# Minibinder variants against a bacterial DinB-like domain-containing protein

Target sequence: MDLKEFFLKQKEAIRGRTRQVTQLIRTEHMNWRPEKDALSVGEMLRHLWHSEEGVRRVALKGDFSYYEKRIPLGLRAVFGTPGPLEEELNQLERVHSETLAAVANFPPELWDEVRVREELGFRRKVAVILLGINEHEIHHRAQLMTYLRILGTPVPEAVARR

Starting binder: MKMSSEELLDELKSVFRRVLDSDGADDDAVEELQSLAEEILSSGDSSLKKRWRSYINDGDFEDFPIFLLVLLPALNKAKKKKKKK

The two are predicted to dock like this:
């Protein structure tokens, strides 16, 4: 199994688990946060798809423009003001599908290419940047599970164990 | 009062942890991080910048988008500062 095939299979499995968590989210949860210096449920959903969309462009194209175009809007405008639950979930699905397609069409020999932003000191292989998408989703999925437990929403044992 | 290079990097690491732990929701920590990053990136101190690069490249990418959205504005401000010199 080559690296591309492995990544795509892993991404599907991770998203399958994420869907099991996000299907438990209700509209009344969207503005809840555990403390003032934490993302709300809705902000977390928005953060996940915005991050994937921007990181994909850096990984596959060396293109930082997604983030650069959004600097004037500020961090809060990108991550902080969620839309309705259904809209955020639709964006999660759209971005996931776009990443799968983009990676499927990306030449496997370029996975060792290095993306550089010299002024920031950033130097990472495409493979490492793409792996970060999957790692980031697992991290925030775990936070969402914790949020739901604090809110008193039962998380099924089959979901929590996986 | 100017911080030493060692103090500046130590403070940056501490503030960066606060930004990551809040997923960018701590506005004061974000602003502090941007100011510290701007100072390092606008510095003529090549040793300080080398240590910055090492820290950036050895770090966990747990929240890469927060890293970019916080640090790119600091870079832009640092470029403006350098241009005025």
């Amino acid at each position: 199994m080559d690296l591309k095939e492995f990544f795509l299979k892993q991404k599907e499995a991770i998203r399958g688990r994420t869907r099991q968590v996000t299907q438990l989210i209700r509209t009344e949860h969207m503005n809840w946060r555990p403390e003032k210096d934490a993302l709300s449920v809705g902000e977390m959903l928005r953060h996940l798809w915005h991050s994937e969309e921007g990181v994909r462009r850096v990984a596959l194209k060396g293109d930082f423009s997604y983030y650069e175009k959004r600097i004037p809007l500020g961090l809060r405008a990108v991550f902080g003001t969620p839309g309705p639950l259904e809209e955020e979930l639709n964006q999660l699905e759209r971005v996931h599908s776009e990443t799968l397609a983009a990676v499927a069409n990306f030449p496997p020999e370029l996975w060792d290419e290095v993306r550089v932003r010299e002024e920031l000191g950033f130097r990472r292989k495409v493979a490492v940047i793409l792996l970060g998408i999957n790692e980031h989703e697992i991290h925030h999925r775990a936070q969402l599970m914790t949020y739901l437990r604090i809110l008193g929403t039962p998380v099924p044992e089959a979901v929590a164990r996986r | 009062m100017k911080m030493s290079s060692e103090e500046l990097l130590d403070e940056l690491k501490s503030v960066f942890r606060r930004v990551l732990d809040s997923d960018g929701a701590d506005d004061d920590a974000v602003e502090e991080l941007q100011s510290l990053a701007e100072e390092i990136l606008s510095s003529g101190d090549s040793s300080l910048k080398k240590r910055w690069r090492s820290y950036i490249n050895d770090g966990d990418f747990e929240d890469f988008p927060i890293f970019l959205l916080v640090l790119l504005p600091a870079l832009n401000k640092a470029k403006k500062k350098k241009k005025k010199k």

All structures and binding outcomes here are predictions, with no affinity measurements behind them.

## The first loop, the third helix and the fourth helix

The first variant combines D23N, W52I and F64I, and is predicted to weaken binding relative to the starting design. Binder D23 hydrogen-bonds to target Q143 and rests against L39 and H140, whereas asparagine only grazes them. I52 lacks the tryptophan's hydrogen bond to the target's L120 backbone, and I64 keeps only F122 from a hydrophobic patch that also includes target V55, V58 and I129. Any of these losses could matter. The start remains the template, the running best on which each variant is built.

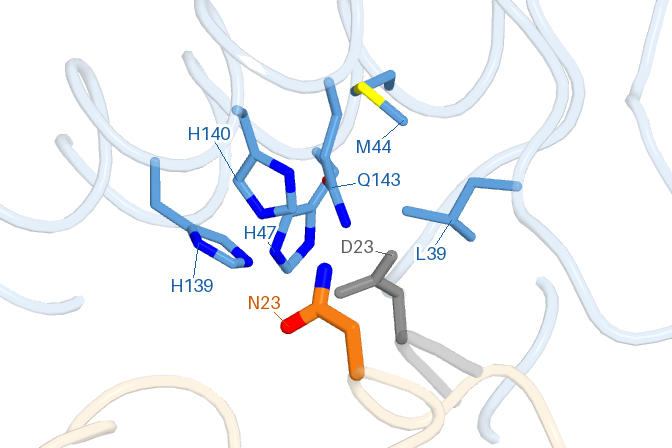
D23N near target L39, H140 and Q143, with the old side chain in gray, the new one in orange and target residues in blue. These views use one predicted model apiece and draw its polar contacts as dashes; the description keeps to bonds found in a majority of the models.

D27A, E62P and L69V together leave predicted binding about the same. Binder positions 27 and 62 have little contact with the target before or after. The shorter V69 still meets target Y67 and V78 but no longer reaches L75 and F79, a loss that seems tolerable in this combination. The template is unchanged.

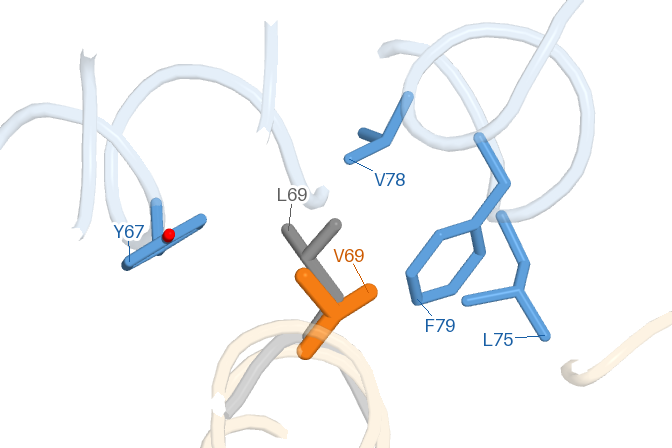
L69V beside target Y67, L75, V78 and F79.

The calculation strongly disfavors A25K, D26Y and D63H. In the template, binder A25 sits against target D37 and A38, D26 lies by D37, and D63 hydrogen-bonds to target H47 and H136. The variant cannot be placed reliably, so its new contacts are unknown. Two bulky side chains may crowd the loop, though the change at 63 could also contribute.

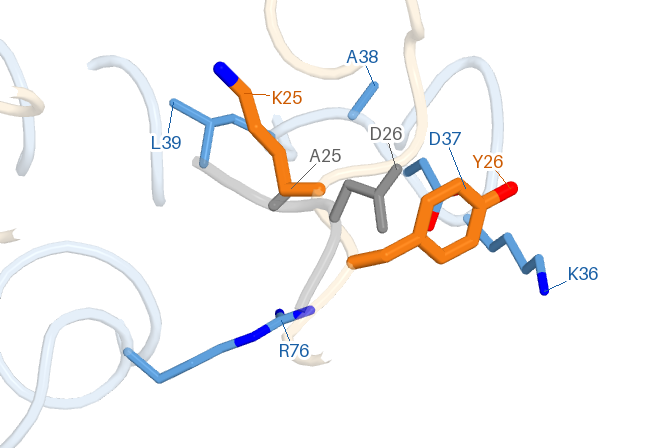
A25K and D26Y near target D37, A38 and R76, with the variant laid onto the earlier design's pose.

With G59W, F61E and P73V, binding is predicted to weaken. Binder E61 forms a salt bridge with target R124, which phenylalanine had only brushed, and V73 meets target I71 as proline did. However, the backbone hydrogen bond from position 59 to R124 disappears, as do those from binder D63 to the target histidines. The new charge pair does not carry the combination.

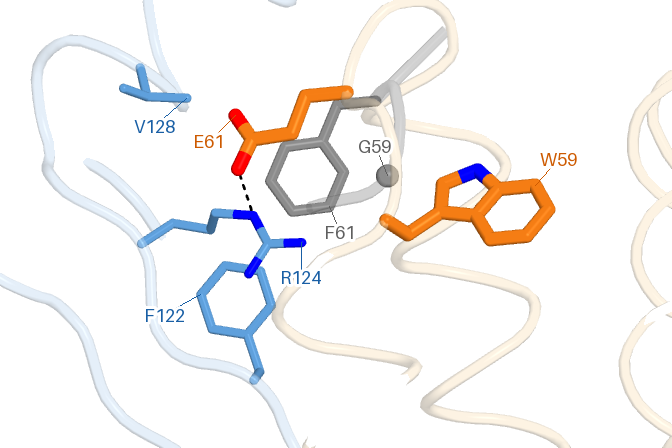
F61E and G59W beside target F122, R124 and V128.

D27E, G59W and L75K are also disfavored by the calculation. This time binder W59 keeps its backbone bond to target R124, and position 27 stays peripheral. Binder L75 had lain against target E119 and L120, but lysine finds no lasting partner, even with that glutamate available. Lost nonpolar contact is a plausible cost, although the tryptophan is common to this variant and the previous one.

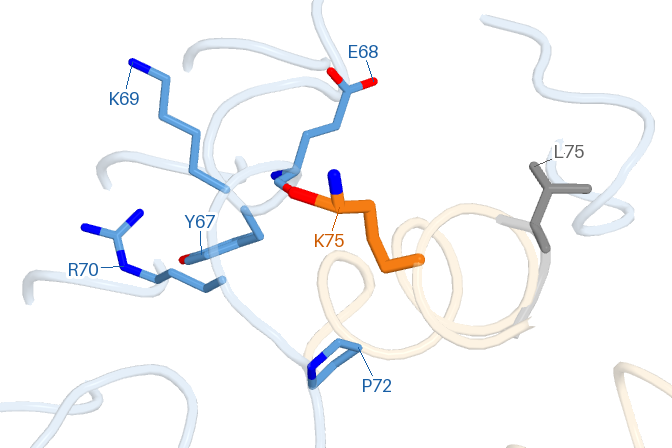
L75K with target Y67, E68, K69 and R70, the old binder laid onto the new pose.

## The fourth helix and its neighbors around target Y67 and R124

F61P, F67I and L72F are predicted to strengthen binding, and this variant becomes the template. Where binder L72 touched target I71 and L120, the phenylalanine spreads across target F64, Y67, E68, R117 and L120. A broad ring plausibly suits this mix of aromatic rings and long side chains. Binder P61, near the start of its helix where proline fits readily, settles against target V128, while I67 makes no stable contact. No mutation can be credited alone. Binder D63 loses its histidine hydrogen bonds here too, so they appear dispensable.

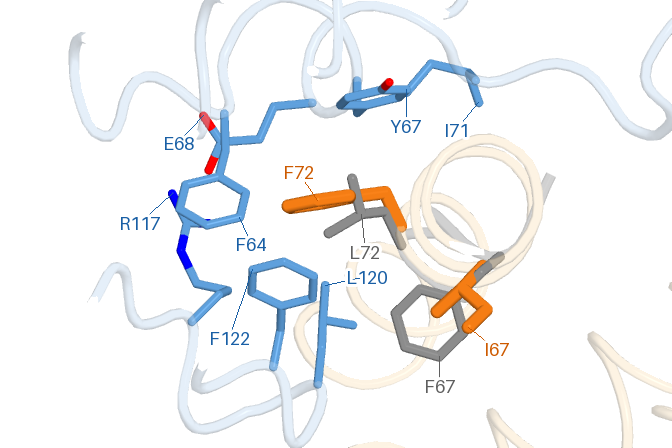
L72F and F67I with target F64, Y67, E68, R117, L120 and F122.

Adding F64E and L69F weakens predicted binding. In the new template, binder F64 lies against target F122, R124, V128 and I129. Glutamate gains a salt bridge to R124 but gives up F122 and V128. Binder F69 keeps the leucine's partners and adds target Y66. Either the exchange at 64 or the extra bulk at 69 may be responsible.

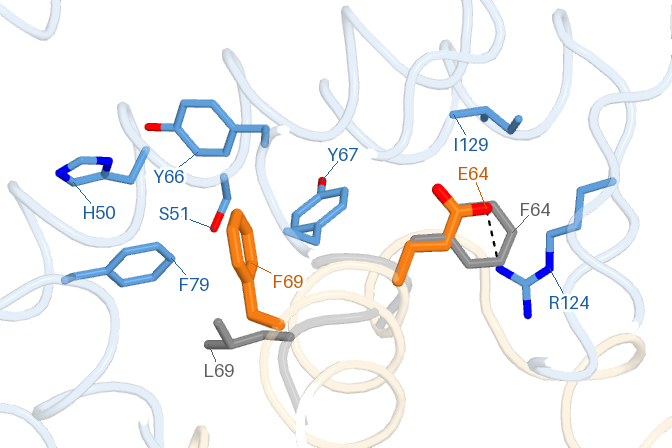
L69F and F64E with target Y66, Y67, F79, R124 and I129.

The pair G24V and A25R is strongly disfavored by the calculation. Binder V24 reaches target F79, which glycine did not. R25 keeps the alanine's contacts, adds target L39 and forms a salt bridge with E43, but it also approaches the positive charges of target R33 and R76. Repulsion could explain the result, as could the loss of a flexible loop glycine. Both long, basic replacements of A25 have now appeared in strongly disfavored variants.

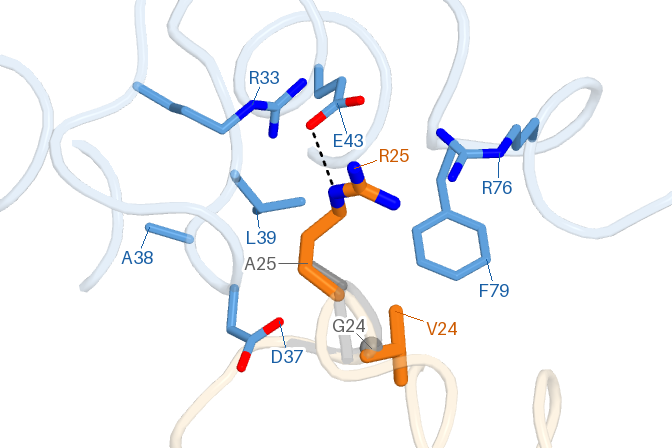
A25R and G24V among target R33, D37, E43, R76 and F79.

F64W with L68F is predicted to weaken binding sharply. Binder W64 retains target F122 and R124 but loses V128 and I129, and binder P61 also leaves V128. F68 touches the same target F64, Y67 and F122 as leucine did. The larger rings find no new partners and may keep the helix from seating closely.

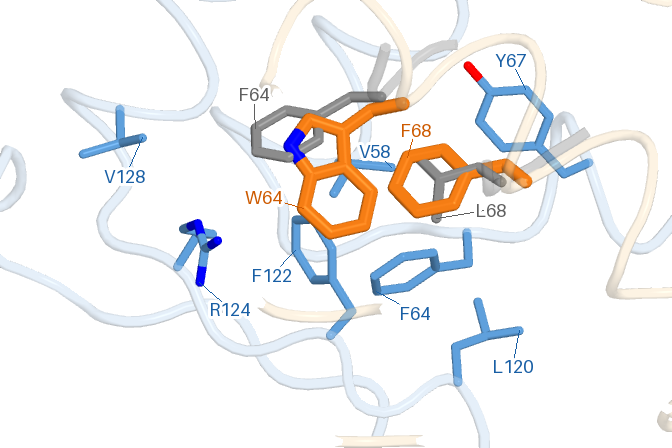
L68F and F64W beside target F64, Y67, F122, R124 and V128.

A large predicted loss of binding also follows D26N, L69V and F72Y. Binder N26 stays against target D37 without the like-charge pairing, V69 retains the leucine's partners, and Y72 keeps those of phenylalanine while adding target I71. These contacts do not explain the drop. An awkwardly placed tyrosine hydroxyl is one possibility, but it is not tested alone.

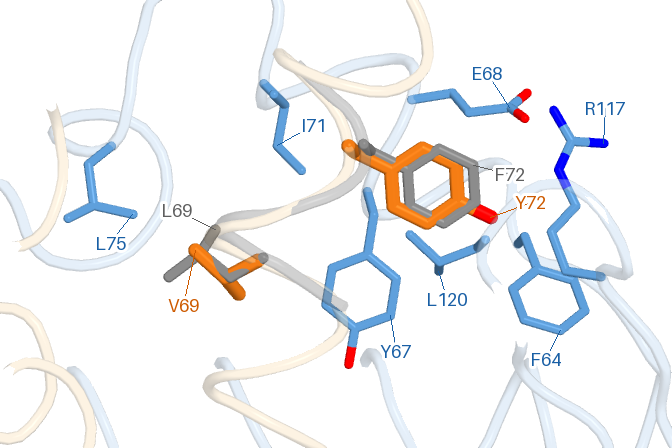
F72Y and L69V with target F64, Y67, I71, L75, R117 and L120.

The calculation heavily disfavors I56Q, F72N and N76Y, and finds no dependable binding arrangement for them. In the template, binder I56 rests on target G121, and N76 only skims target E68 and I71. A small, polar asparagine at 72 would be unlikely to cover the surface that phenylalanine does, though the other mutations may share the blame.

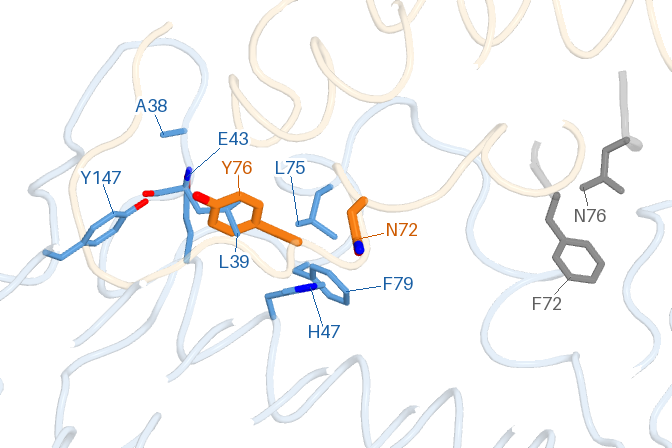
F72N and N76Y with target L39, H47, L75 and F79, the variant laid onto the earlier design's pose.

For V30I, F64W and F72R, predicted binding is again much weaker, and the binder's position is uncertain. Binder V30 has no persistent target contact in the template, so the two phenylalanine replacements are the likelier causes. Arginine at 72 would put a positive charge near target R117, in a site that was holding a nonpolar ring.

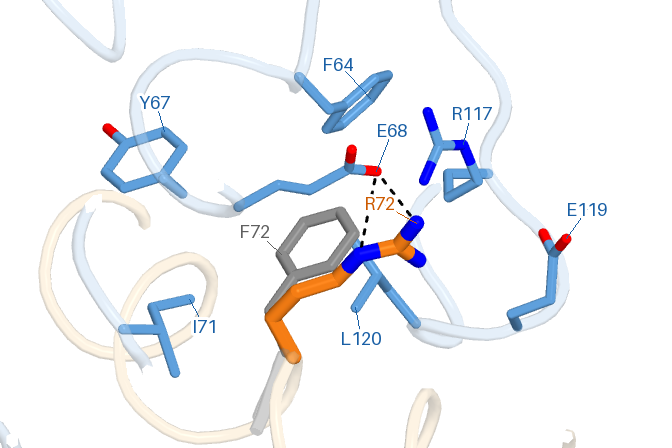
F72R among target F64, Y67, E68, R117 and L120.

R53K, F64E and P73S are strongly disfavored as well, with no trustworthy model of the complex. In the template, binder R53 hydrogen-bonds to the target's E118 backbone and touches G121, F64 covers the patch around target F122, and P73 meets target I71. Lysine offers fewer ways to hydrogen-bond than arginine, and serine less nonpolar surface than proline, but the individual effects cannot be separated.

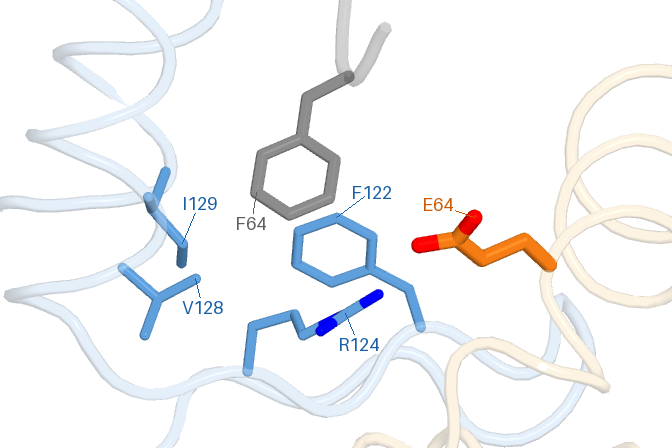
F64E near target F122, R124, V128 and I129, with the variant laid onto the earlier design's pose.

## Around target D37, Y67 and the F122 strand

D26N and P65D are favored by the calculation, and both are carried into a new template. Binder N26 now hydrogen-bonds to target D37, replacing an acid-to-acid encounter with a compatible pair. D65 keeps the proline's contact with target S51, gives up V55 and H136, and hydrogen-bonds to Y67, whose hydroxyl is a natural partner for a carboxylate. Both changes make chemical sense, although D26N also appeared in a strongly disfavored variant, where it made no such hydrogen bond.

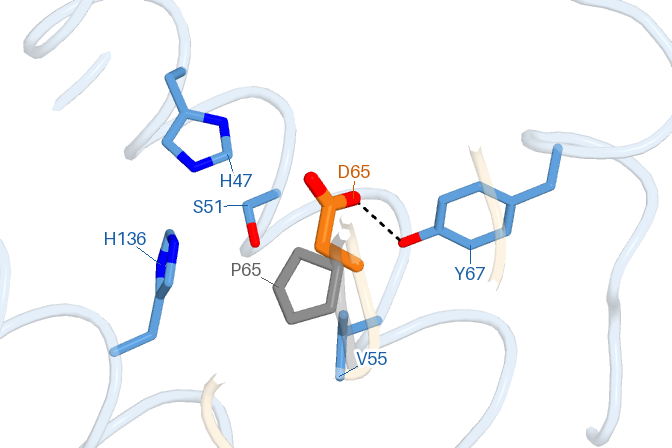
P65D beside target S51, V55, Y67 and H136.

Against this template, N57Q, L69V and P73A are predicted to weaken binding greatly. Binder N57 hydrogen-bonds to the target backbone at G121 and R123, and the longer glutamine loses those bonds while keeping its own backbone bond to R124. V69 trades target F79 for V78, and A73 still meets target I71. Since L69V was once part of a neutral variant, suspicion falls more on the altered reach at 57 or the loss of proline's influence on helix shape.

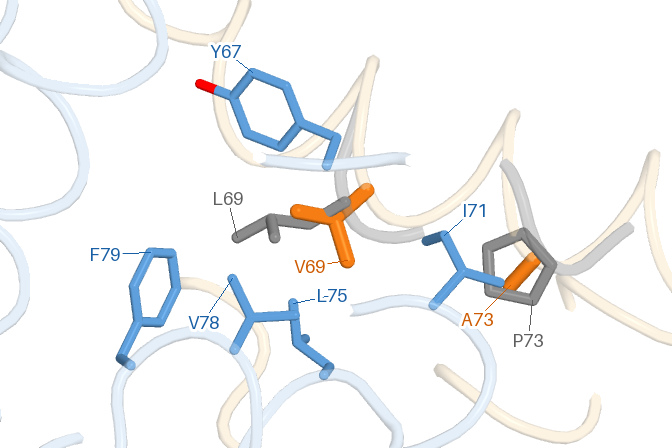
L69V and P73A with target Y67, I71, L75, V78 and F79.

G59Q, D60P and F64D are predicted to strengthen binding, and all three are kept. Binder Q59 preserves the backbone hydrogen bond to target R124, and P60, which only brushes that arginine, may stiffen the loop. D64 gives up target V128 and I129 but stays against F122 while forming a salt bridge with R124. Glutamate made that bridge in a disfavored variant and lost F122, so the shorter acid may fit better, or the new loop may accommodate it. Elsewhere, binder R53 gains a hydrogen bond to the target's E119 backbone, while W52 and N57 lose backbone partners on the target, suggesting that those bonds are not indispensable.

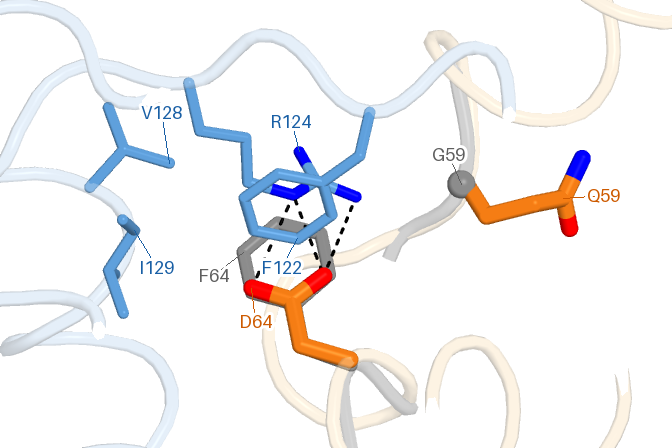
F64D and G59Q beside target F122, R124, V128 and I129.

## What the predictions favor

This last variant is the best overall. It carries D26N, G59Q, D60P, F61P, F64D, P65D, F67I and L72F, its interface is modelled with confidence, and it is strongly favored over the start.

Final binder: MKMSSEELLDELKSVFRRVLDSDGANDDAVEELQSLAEEILSSGDSSLKKRWRSYINDQPPEDDDIILLVLFPALNKAKKKKKKK

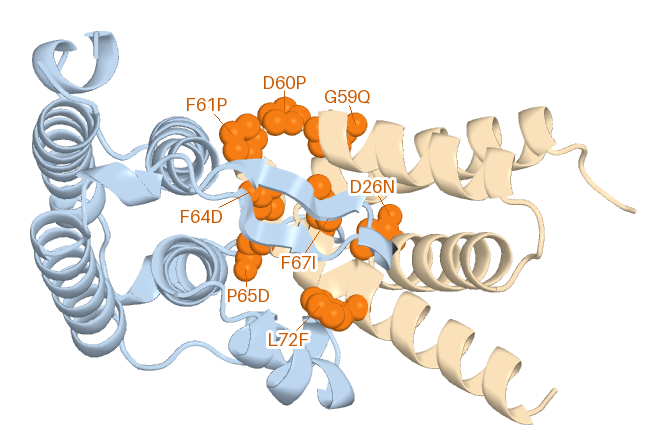
The whole final complex, with the target in pale blue, the binder in pale orange and side chains that differ from the start as orange spheres.

The predictions favor a nonpolar face on the binder's fourth helix. L68, L69, F72, P73 and L75 together cover target F64, Y67, I71, V78, L120 and F122. Phenylalanine is the preferred residue at binder 72, as every variant with tyrosine, asparagine or arginine there is strongly disfavored.

Nearer the start of that helix, the favored side chains are compact: proline at binder 61 against target V128, aspartate at 64 pairing with target R124 beside F122, and aspartate at 65 hydrogen-bonding to target Y67. Binder R53 and the backbone of Q59 add hydrogen bonds to target E119 and R124. In the first loop, the calculation favors a small residue at binder 25 and a neutral hydrogen-bond donor at 26 facing target D37.

Combinations to avoid include those with a long basic residue at binder 25, tryptophan at 59 or 64, glutamate at 64, lysine at 75, or a replacement for P73. A new salt bridge or a larger ring does not ensure a predicted gain. Because every variant changes several residues, these preferences are inferences from combinations.